Researcher: The target is a bacterial DUF924 domain-containing protein: MNNKSITPDDILEYWFSEKSKQYWFASTLEIDNEIREKYEDIWDRAASGELNDWQDSAEGSLALIIIFDQFPLNMFRGYAKAFKTESMGIEVALNAINNGFDEELSNEVEQLFLFMPLMHSENLDHQNLQVYLFEKYNFNLDFSVHHRNIVKKFGRFPHRNEILGRMSTMEELDYLLSDGSFRG

The starting design is a 72-residue minibinder: MTEEEREELRREGREAVRALNRAWNRLARALKAAGASLQEIAYVQSAMRAELWQKLLSNGLTAEELLDIFMR

Predicted structure:
Amino acid sequence: MNNKSITPDDILEYWFSEKSKQYWFASTLEIDNEIREKYEDIWDRAASGELNDWQDSAEGSLALIIIFDQFPLNMFRGYAKAFKTESMGIEVALNAINNGFDEELSNEVEQLFLFMPLMHSENLDHQNLQVYLFEKYNFNLDFSVHHRNIVKKFGRFPHRNEILGRMSTMEELDYLLSDGSFRG
Amino acid sequence: MTEEEREELRREGREAVRALNRAWNRLARALKAAGASLQEIAYVQSAMRAELWQKLLSNGLTAEELLDIFMR
């Protein structure tokens, strides 16, 4: 019954609203439930391929990335399902960059979110690409290089091991127990 | 606010987030040992970060600056 015609602009207006900005990467149960109530259905439709033509524009691609890469972190916090559509977000990001859509976005924050699936990737080539893009757009490289260094060292993000049911190696356990470990 | 003051505030924000992350790591281990679910632990982390994020935004940092501070 949630089959209203949600558009890319609806997603972008929500995510970049002043209200939503207060909760990027630092959400509450209330916000997580709001996102789930509003957008779980469109996430299911996107994951099934129904919205693939949104990739025909920069705005449509960015909206799909928010749906695949960001909304699951809110809707499925603490569950492996939060990562289920990570690869789909990566594919949308790669396609968007290949078509030059990153250059069509007028806002640096939109560009950062467009590249975010690559920063979330456990693939070193994707990490190298996101570092290159952060350098190209003169974004702060500390965060970008830090993510790449983790994937280069371990081949994955050790902080995801428990939620994904993956056994940590001894080296990863030493890292996770250190005071400076990144918990993504 | 001068550009130098803004840069110092961003640096101080990153240091504060780093200190919060260290405290979080210790709390998360204690919560896990006490039997907390992964969902309970994730929501505690999110709540701890939300307070800092909202205060920094309300004190005049831009969304771009906050992404640099909180992106992990």

Where do they meet?

Modeller: Binder helix 2 lies along the target's Gln22 to Leu29 stretch and its Arg77 to Tyr79 loop. Helix 1 faces target Glu162 and the loop around Asp179, while helix 3 and the tail cover a hydrophobic patch including target Phe25 and Phe143. All structures and outcomes here are computed, with no confirmation by experiment.

Researcher: The first trial swaps Arg22 to Lys and Asn25 to Lys in helix 1. Arg22 rests against target Asp179, and Asn25 hydrogen-bonds to target Asp179, Ser181 and Arg183. What happens?

Modeller: The modelled interface improves, making this the incumbent, the design that later swaps build on. Lys22 forms a salt bridge with target Asp179, and Lys25 hydrogen-bonds to target Ser181 and the Ser178 backbone. Lysines plausibly suit this acidic, polar loop, though neither swap is isolated.

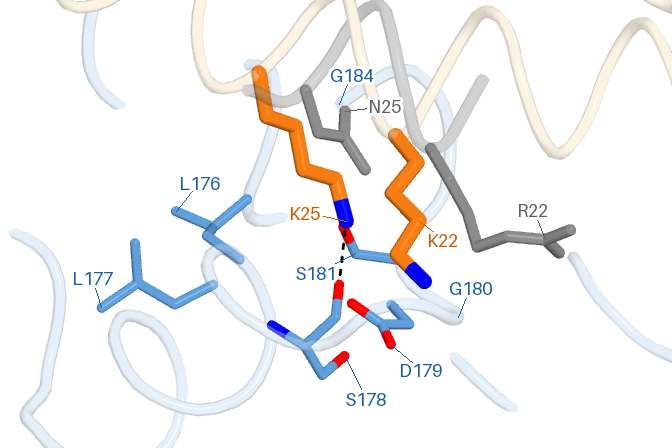
Arg22 to Lys and Asn25 to Lys near target Ser178, Asp179 and Ser181, with old side chains gray, new ones orange and target residues blue. Each close-up shows one of several predicted models, with close polar atoms joined by dashes; the text goes by what most predictions agree on, which may be fewer bonds.

Researcher: What about Asp68 to Phe with Ile69 to Tyr in helix 3? Asp68 only grazes target Asn140, and Ile69 has no lasting contact.

Modeller: The pair is predicted to improve binding and is kept. Phe68 sits against target Glu108, Leu112 and Phe139, and Tyr69 meets target Asn140. Aromatic rings probably cover this largely nonpolar surface better.

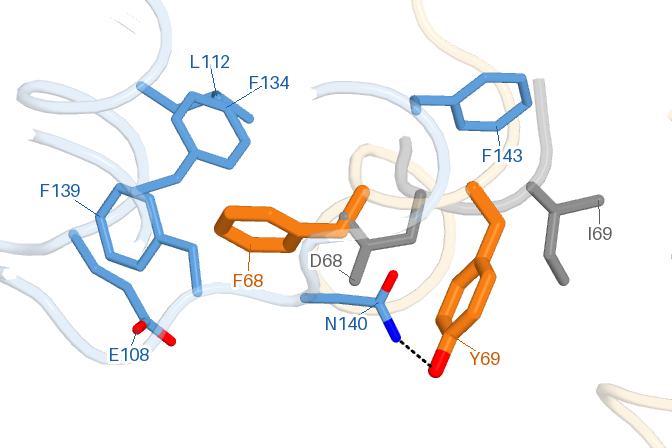
Asp68 to Phe and Ile69 to Tyr, with target Glu108, Leu112, Phe139 and Asn140.

Researcher: Take Ser46 to Arg in helix 2 and Phe70 to Gln in the tail. Ser46 bonds to the backbone of target Ser27, and Phe70 touches target Phe25.

Modeller: This is expected to be a far weaker binder, so the incumbent stands. Arg46 finds no stable partner, Gln70 only brushes target Phe25 and Phe143, and binder Lys25 and Lys32 lose polar contacts. Arginine may be too bulky here, or the lost ring may matter.

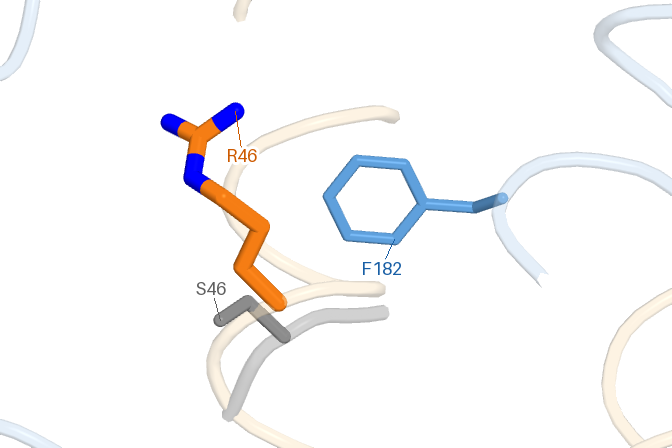
Ser46 to Arg near target Phe182, with the old binder overlaid on the new pose.

Researcher: And Tyr43 to Gln with Leu57 to Pro, both in helix 2? Tyr43 contacts target Leu29 and Arg77, and Leu57 contacts target Gln22.

Modeller: The modelled interface deteriorates sharply, and the pair is dropped. Gln43 hardly reaches target Leu29, and Pro57 loses hold of the target. Proline lacks a backbone amide hydrogen and may distort this part of the helix, although this trial alone cannot assign blame.

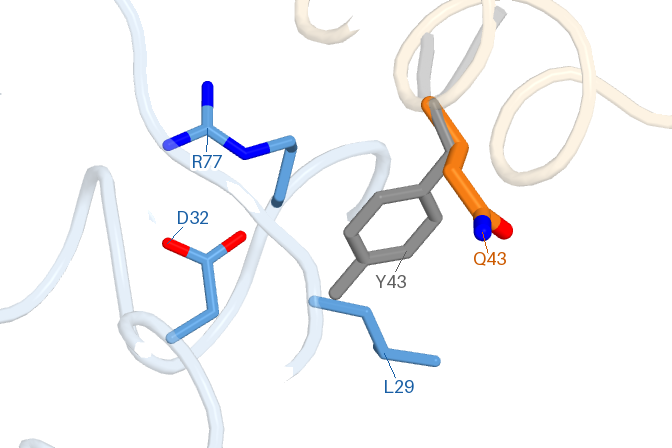
Tyr43 to Gln, with target Leu29, Asp32 and Arg77.

Researcher: Ala50 in helix 2 lies against target Ala26. How does Ala50 to Asn fare?

Modeller: It outperforms the incumbent in silico and replaces it. Asn50 keeps that contact and adds a hydrogen bond to the backbone of target Ala26. A short amide satisfying a nearby backbone group is the likely benefit.

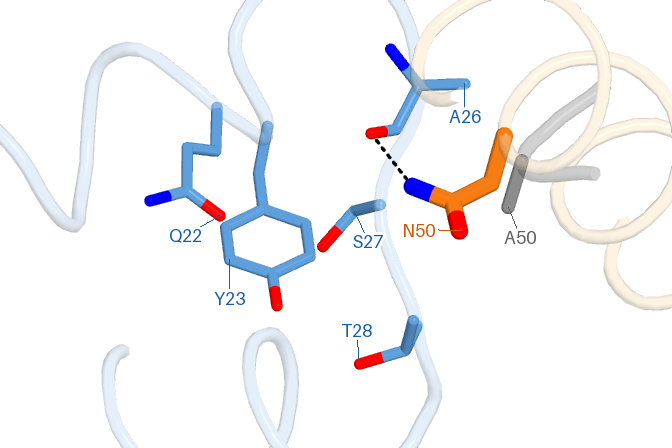
Ala50 to Asn, with target Tyr23, Ala26 and Thr28.

Researcher: Now Tyr43 to Gln comes with Arg72 to His at the tail's end. Tyr43 touches target Leu29. Arg72 bonds to target His120, touches Phe182 and Gly184 there, and sits near the target's positive Arg160.

Modeller: Together they are expected to help, and both carry forward. Gln43 still meets target Leu29, while His72 settles against target Phe143. Relief of charge repulsion may contribute. Since Gln43 is acceptable here, Pro57 looks the likelier cause of the earlier drop.

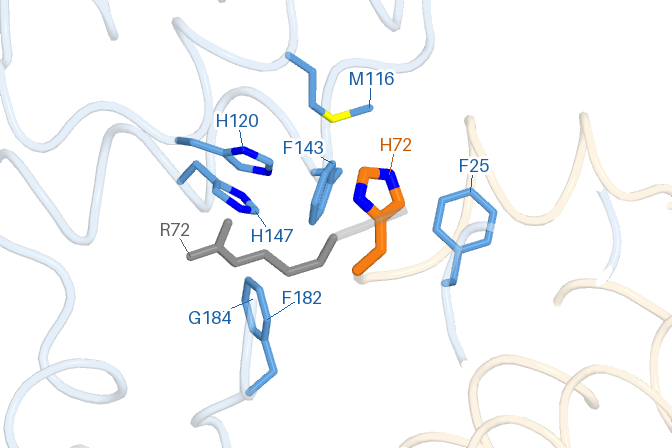
Arg72 to His, with target His120, Phe143 and Phe182.

Researcher: What of Ser46 to Ala? The serine bonds to the target's Ser27 backbone and touches its Arg77.

Modeller: Predicted binding is about the same, so serine stays. Ala46 retains the contact with target Arg77 without the hydrogen bond. That bond seems dispensable, and small size may matter more.

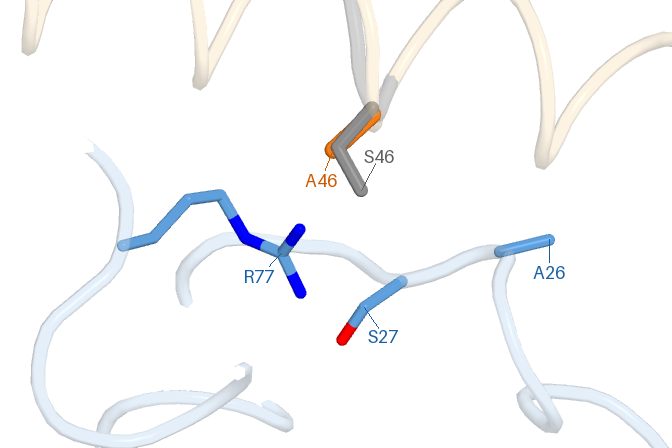
Ser46 to Ala, with target Ala26, Ser27 and Arg77.

Researcher: Consider Arg49 to Leu in helix 2 with His72 to Leu. Arg49 skims target Phe25 and Ala26, and His72 rests on target Phe143.

Modeller: The result is level in silico, and neither is adopted. Both leucines reach target Phe25, and Leu72 also keeps Phe143, but binder Leu67 loses its contact with Phe25. One hydrophobic contact may simply replace another.

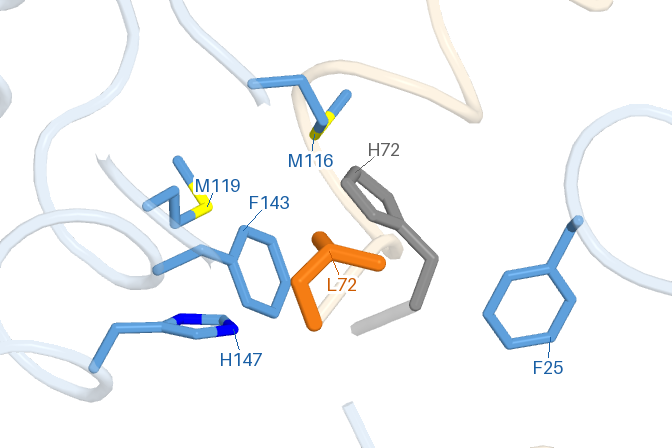
His72 to Leu, with target Phe25, Met116 and Phe143.

Researcher: How about Arg11 to Glu in helix 1 and Leu67 to Met in helix 3? Arg11 has no regular partner on the target, whereas Leu67 touches its Trp24, Phe25, Leu112 and Phe113.

Modeller: These swaps are predicted to impair binding and are discarded. Glu11 remains unengaged, and Met67 keeps those neighbours except target Trp24. Binder Lys22 loses its salt bridge, and binder Phe68 loses target Glu108 and Val109. The contacts do not reveal which swap is responsible.

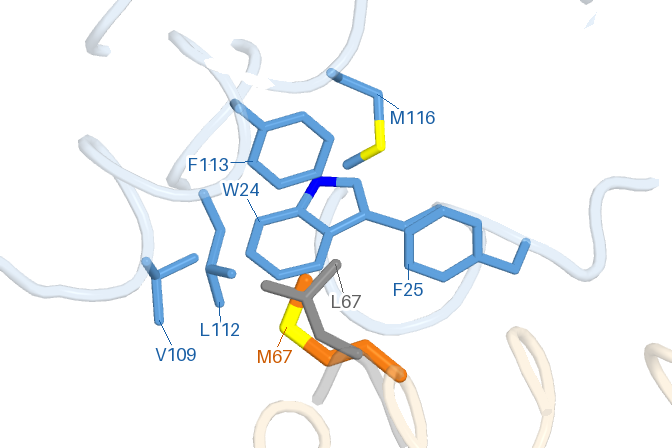
Leu67 to Met, with target Trp24, Phe25, Leu112 and Phe113.

Researcher: Another trial pairs Gln39 to Pro, early in helix 2, with Leu67 to Ala. Gln39 touches target Gly78 and Tyr79 and bonds to the Gly78 backbone. Leu67 sits in the same hydrophobic patch.

Modeller: This is expected to be a stronger binder and becomes the incumbent. Pro39 keeps both neighbours without the bond, while Ala67 only grazes the patch. Binder Trp53 gains a hydrogen bond to the backbone of target Trp24, and binder Leu38 meets target Ile163. Proline is often tolerated near a helix's start, and alanine might let the binder settle differently, but their contributions cannot be separated.

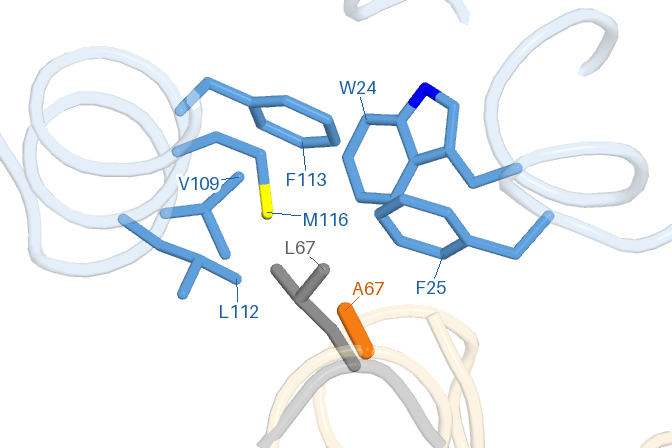
Leu67 to Ala, with target Trp24, Phe25 and Leu112.

Researcher: What follows from Gln45 to Glu in helix 2 and Ala63 to Pro in helix 3? Gln45 lacks a consistent contact, and Ala63 touches target Lys21.

Modeller: The prediction hardly moves, and the incumbent holds. Glu45 forms a salt bridge with target Arg183, and Pro63 stays against target Lys21. The cost of taking water from the charges may offset their pairing.

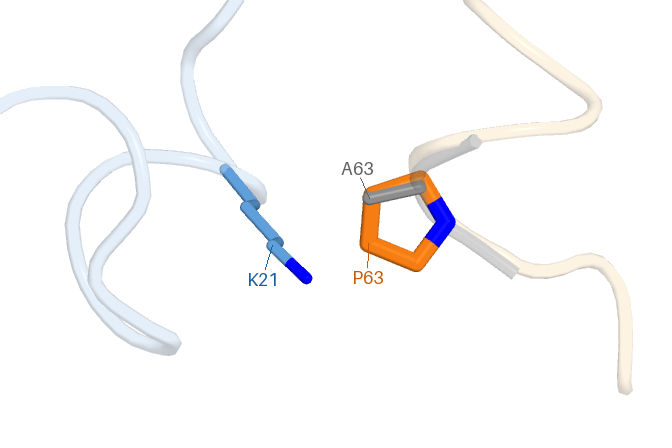
Ala63 to Pro, with target Lys21.

Researcher: And Leu27 to Lys in helix 1 with Met71 to Ala in the tail? Leu27 makes no persistent contact, and Met71 lightly touches target Phe25 and Phe143.

Modeller: No clear change in binding is expected, so neither is kept. Lys27 stays out of the interface, and Ala71 lies against target Phe143 and Phe182. The methionine apparently adds little that alanine cannot supply.

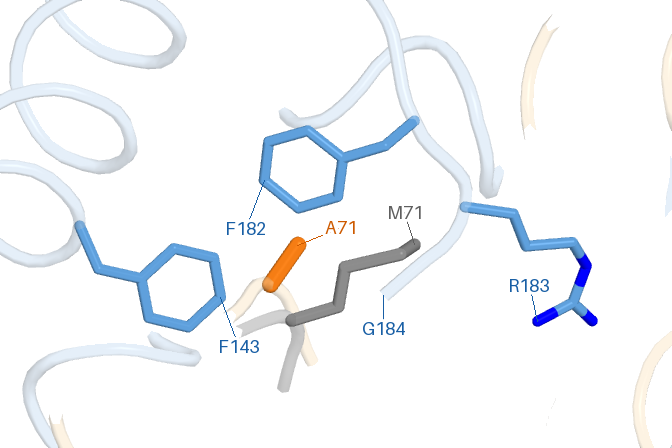
Met71 to Ala, with target Phe143 and Phe182.

Researcher: Suppose Ser46 to Ala accompanies Met71 to Ala. Ser46 still meets target Ser27 and Arg77, and Met71 brushes the same two rings.

Modeller: The design ties with the incumbent in silico and is set aside. Ala46 touches target Arg77, and Ala71 touches target Phe143 and Phe182. Both positions seem to tolerate alanine.

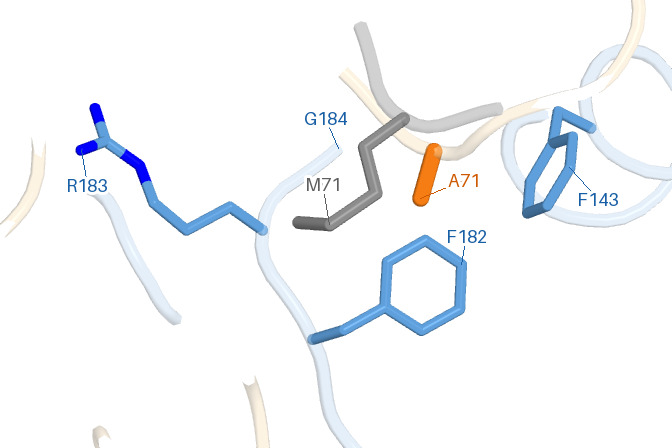
Met71 to Ala, with target Phe143, Phe182 and Arg183.

Researcher: What does Gln45 to Glu do alone, given that the glutamine has no steady partner?

Modeller: Predicted binding is essentially unchanged, and glutamine remains. The salt bridge to target Arg183 appears again, while binder Leu38 loses target Ile163. An added charge pair need not bring a net gain.

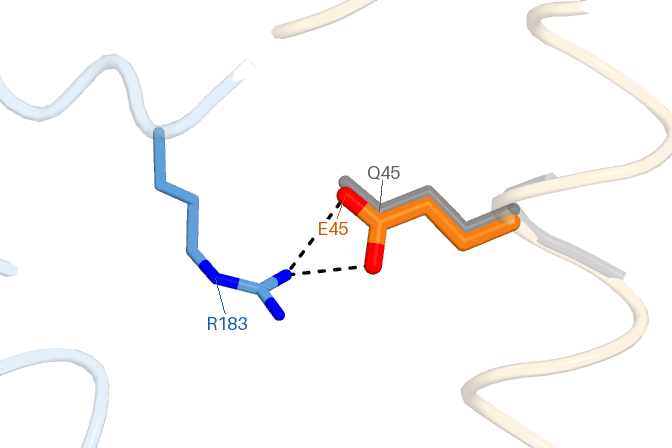
Gln45 to Glu, with target Arg183.

Researcher: Ala42 in helix 2 rests against target Arg77. What about Ala42 to Lys?

Modeller: That swap is expected to hurt and is not retained. Lys42 touches target Arg77 and Gly78, but binder Trp53 loses its bond to the backbone of target Trp24. A long, positive side chain beside an arginine may bring crowding or repulsion.

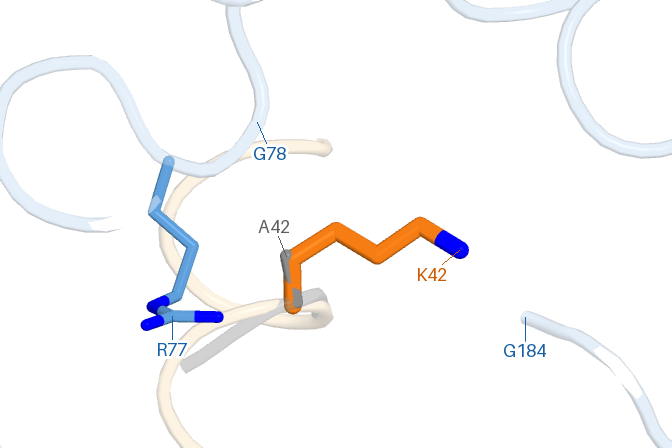
Ala42 to Lys, with target Arg77 and Gly78.

Researcher: How do Ala63 to Pro and Met71 to Ala combine? Ala63 contacts target Lys21, and Met71 skims target Phe25 and Phe143.

Modeller: The modelled interface is neither better nor worse, leaving the incumbent in place. Pro63 keeps target Lys21, and Ala71 meets target Phe143, so the packing is probably equivalent.

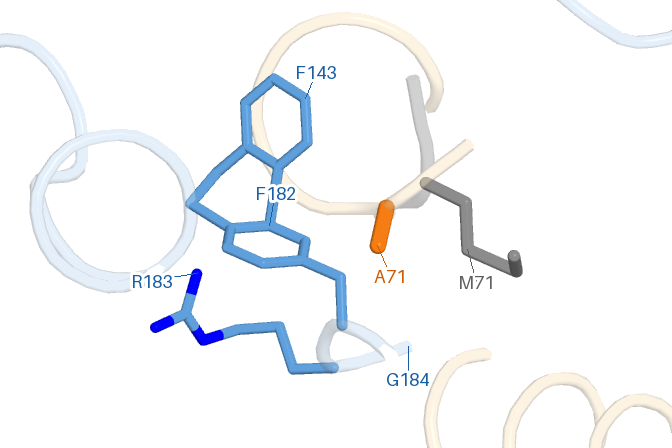
Met71 to Ala, with target Phe143, Phe182 and Gly184.

Researcher: The binder's own Trp24, in helix 1, has no sustained target contact. What does Trp24 to Gln do?

Modeller: It performs about equally in silico and is not taken up. Gln24 is also away from the target, which likely explains the indifference.

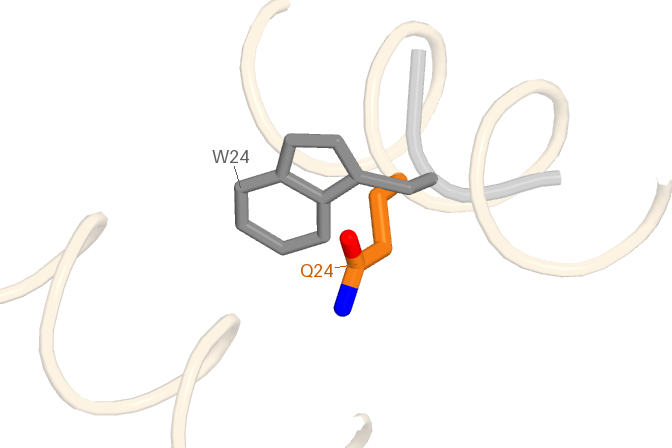
Binder Trp24 to Gln, with no target residue near enough to draw.

Researcher: Which design is best overall?

Modeller: The one from the trial of Gln39 to Pro and Leu67 to Ala: MTEEEREELRREGREAVRALNKAWKRLARALKAAGASLPEIAQVQSAMRNELWQKLLSNGLTAEELAFYFMH

It also carries Lys22, Lys25, Gln43, Asn50, Phe68, Tyr69 and His72. It is expected to be a far stronger binder than the start, and its interface is predicted with confidence.

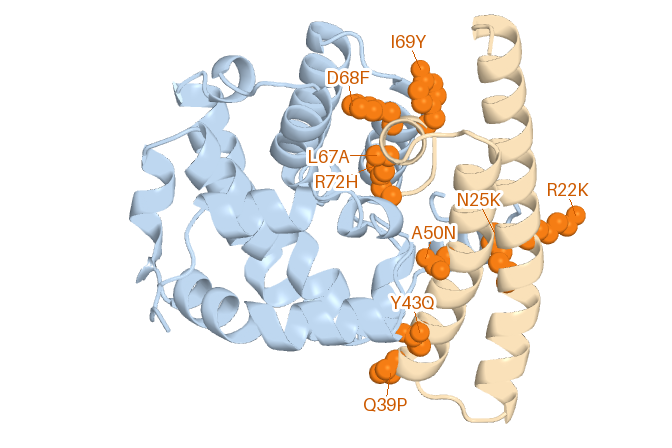
The final complex, with the target pale blue, the binder pale orange and side chains that differ from the start as orange spheres.

Researcher: What does this target want from a binder?

Modeller: The predictions favor a central helix that hydrogen-bonds to the target backbone from Trp24 to Ser27, using binder Trp53, Arg49, Asn50 and Ser46. Asn50 is the only improvement isolated as a single swap, while positions 46 and 49 appear to tolerate alanine and leucine respectively. Near target Arg77 to Tyr79, compact binder residues such as Ala42 and Pro39 fit.

On one flank, they favor binder lysines at 22 and 25 facing the target's Asp179 loop, with binder Lys32 paired to target Glu162. On the other, they favor aromatics at 68 and 69, against target Leu112, Phe139 and Asn140. These gains come from paired swaps, as does the support for binder Pro39, Gln43, Ala67 and His72.

They argue against lysine at 42 and, less certainly because the swaps are paired, against arginine at 46 with glutamine at 70, proline at 57, and glutamate at 11 with methionine at 67.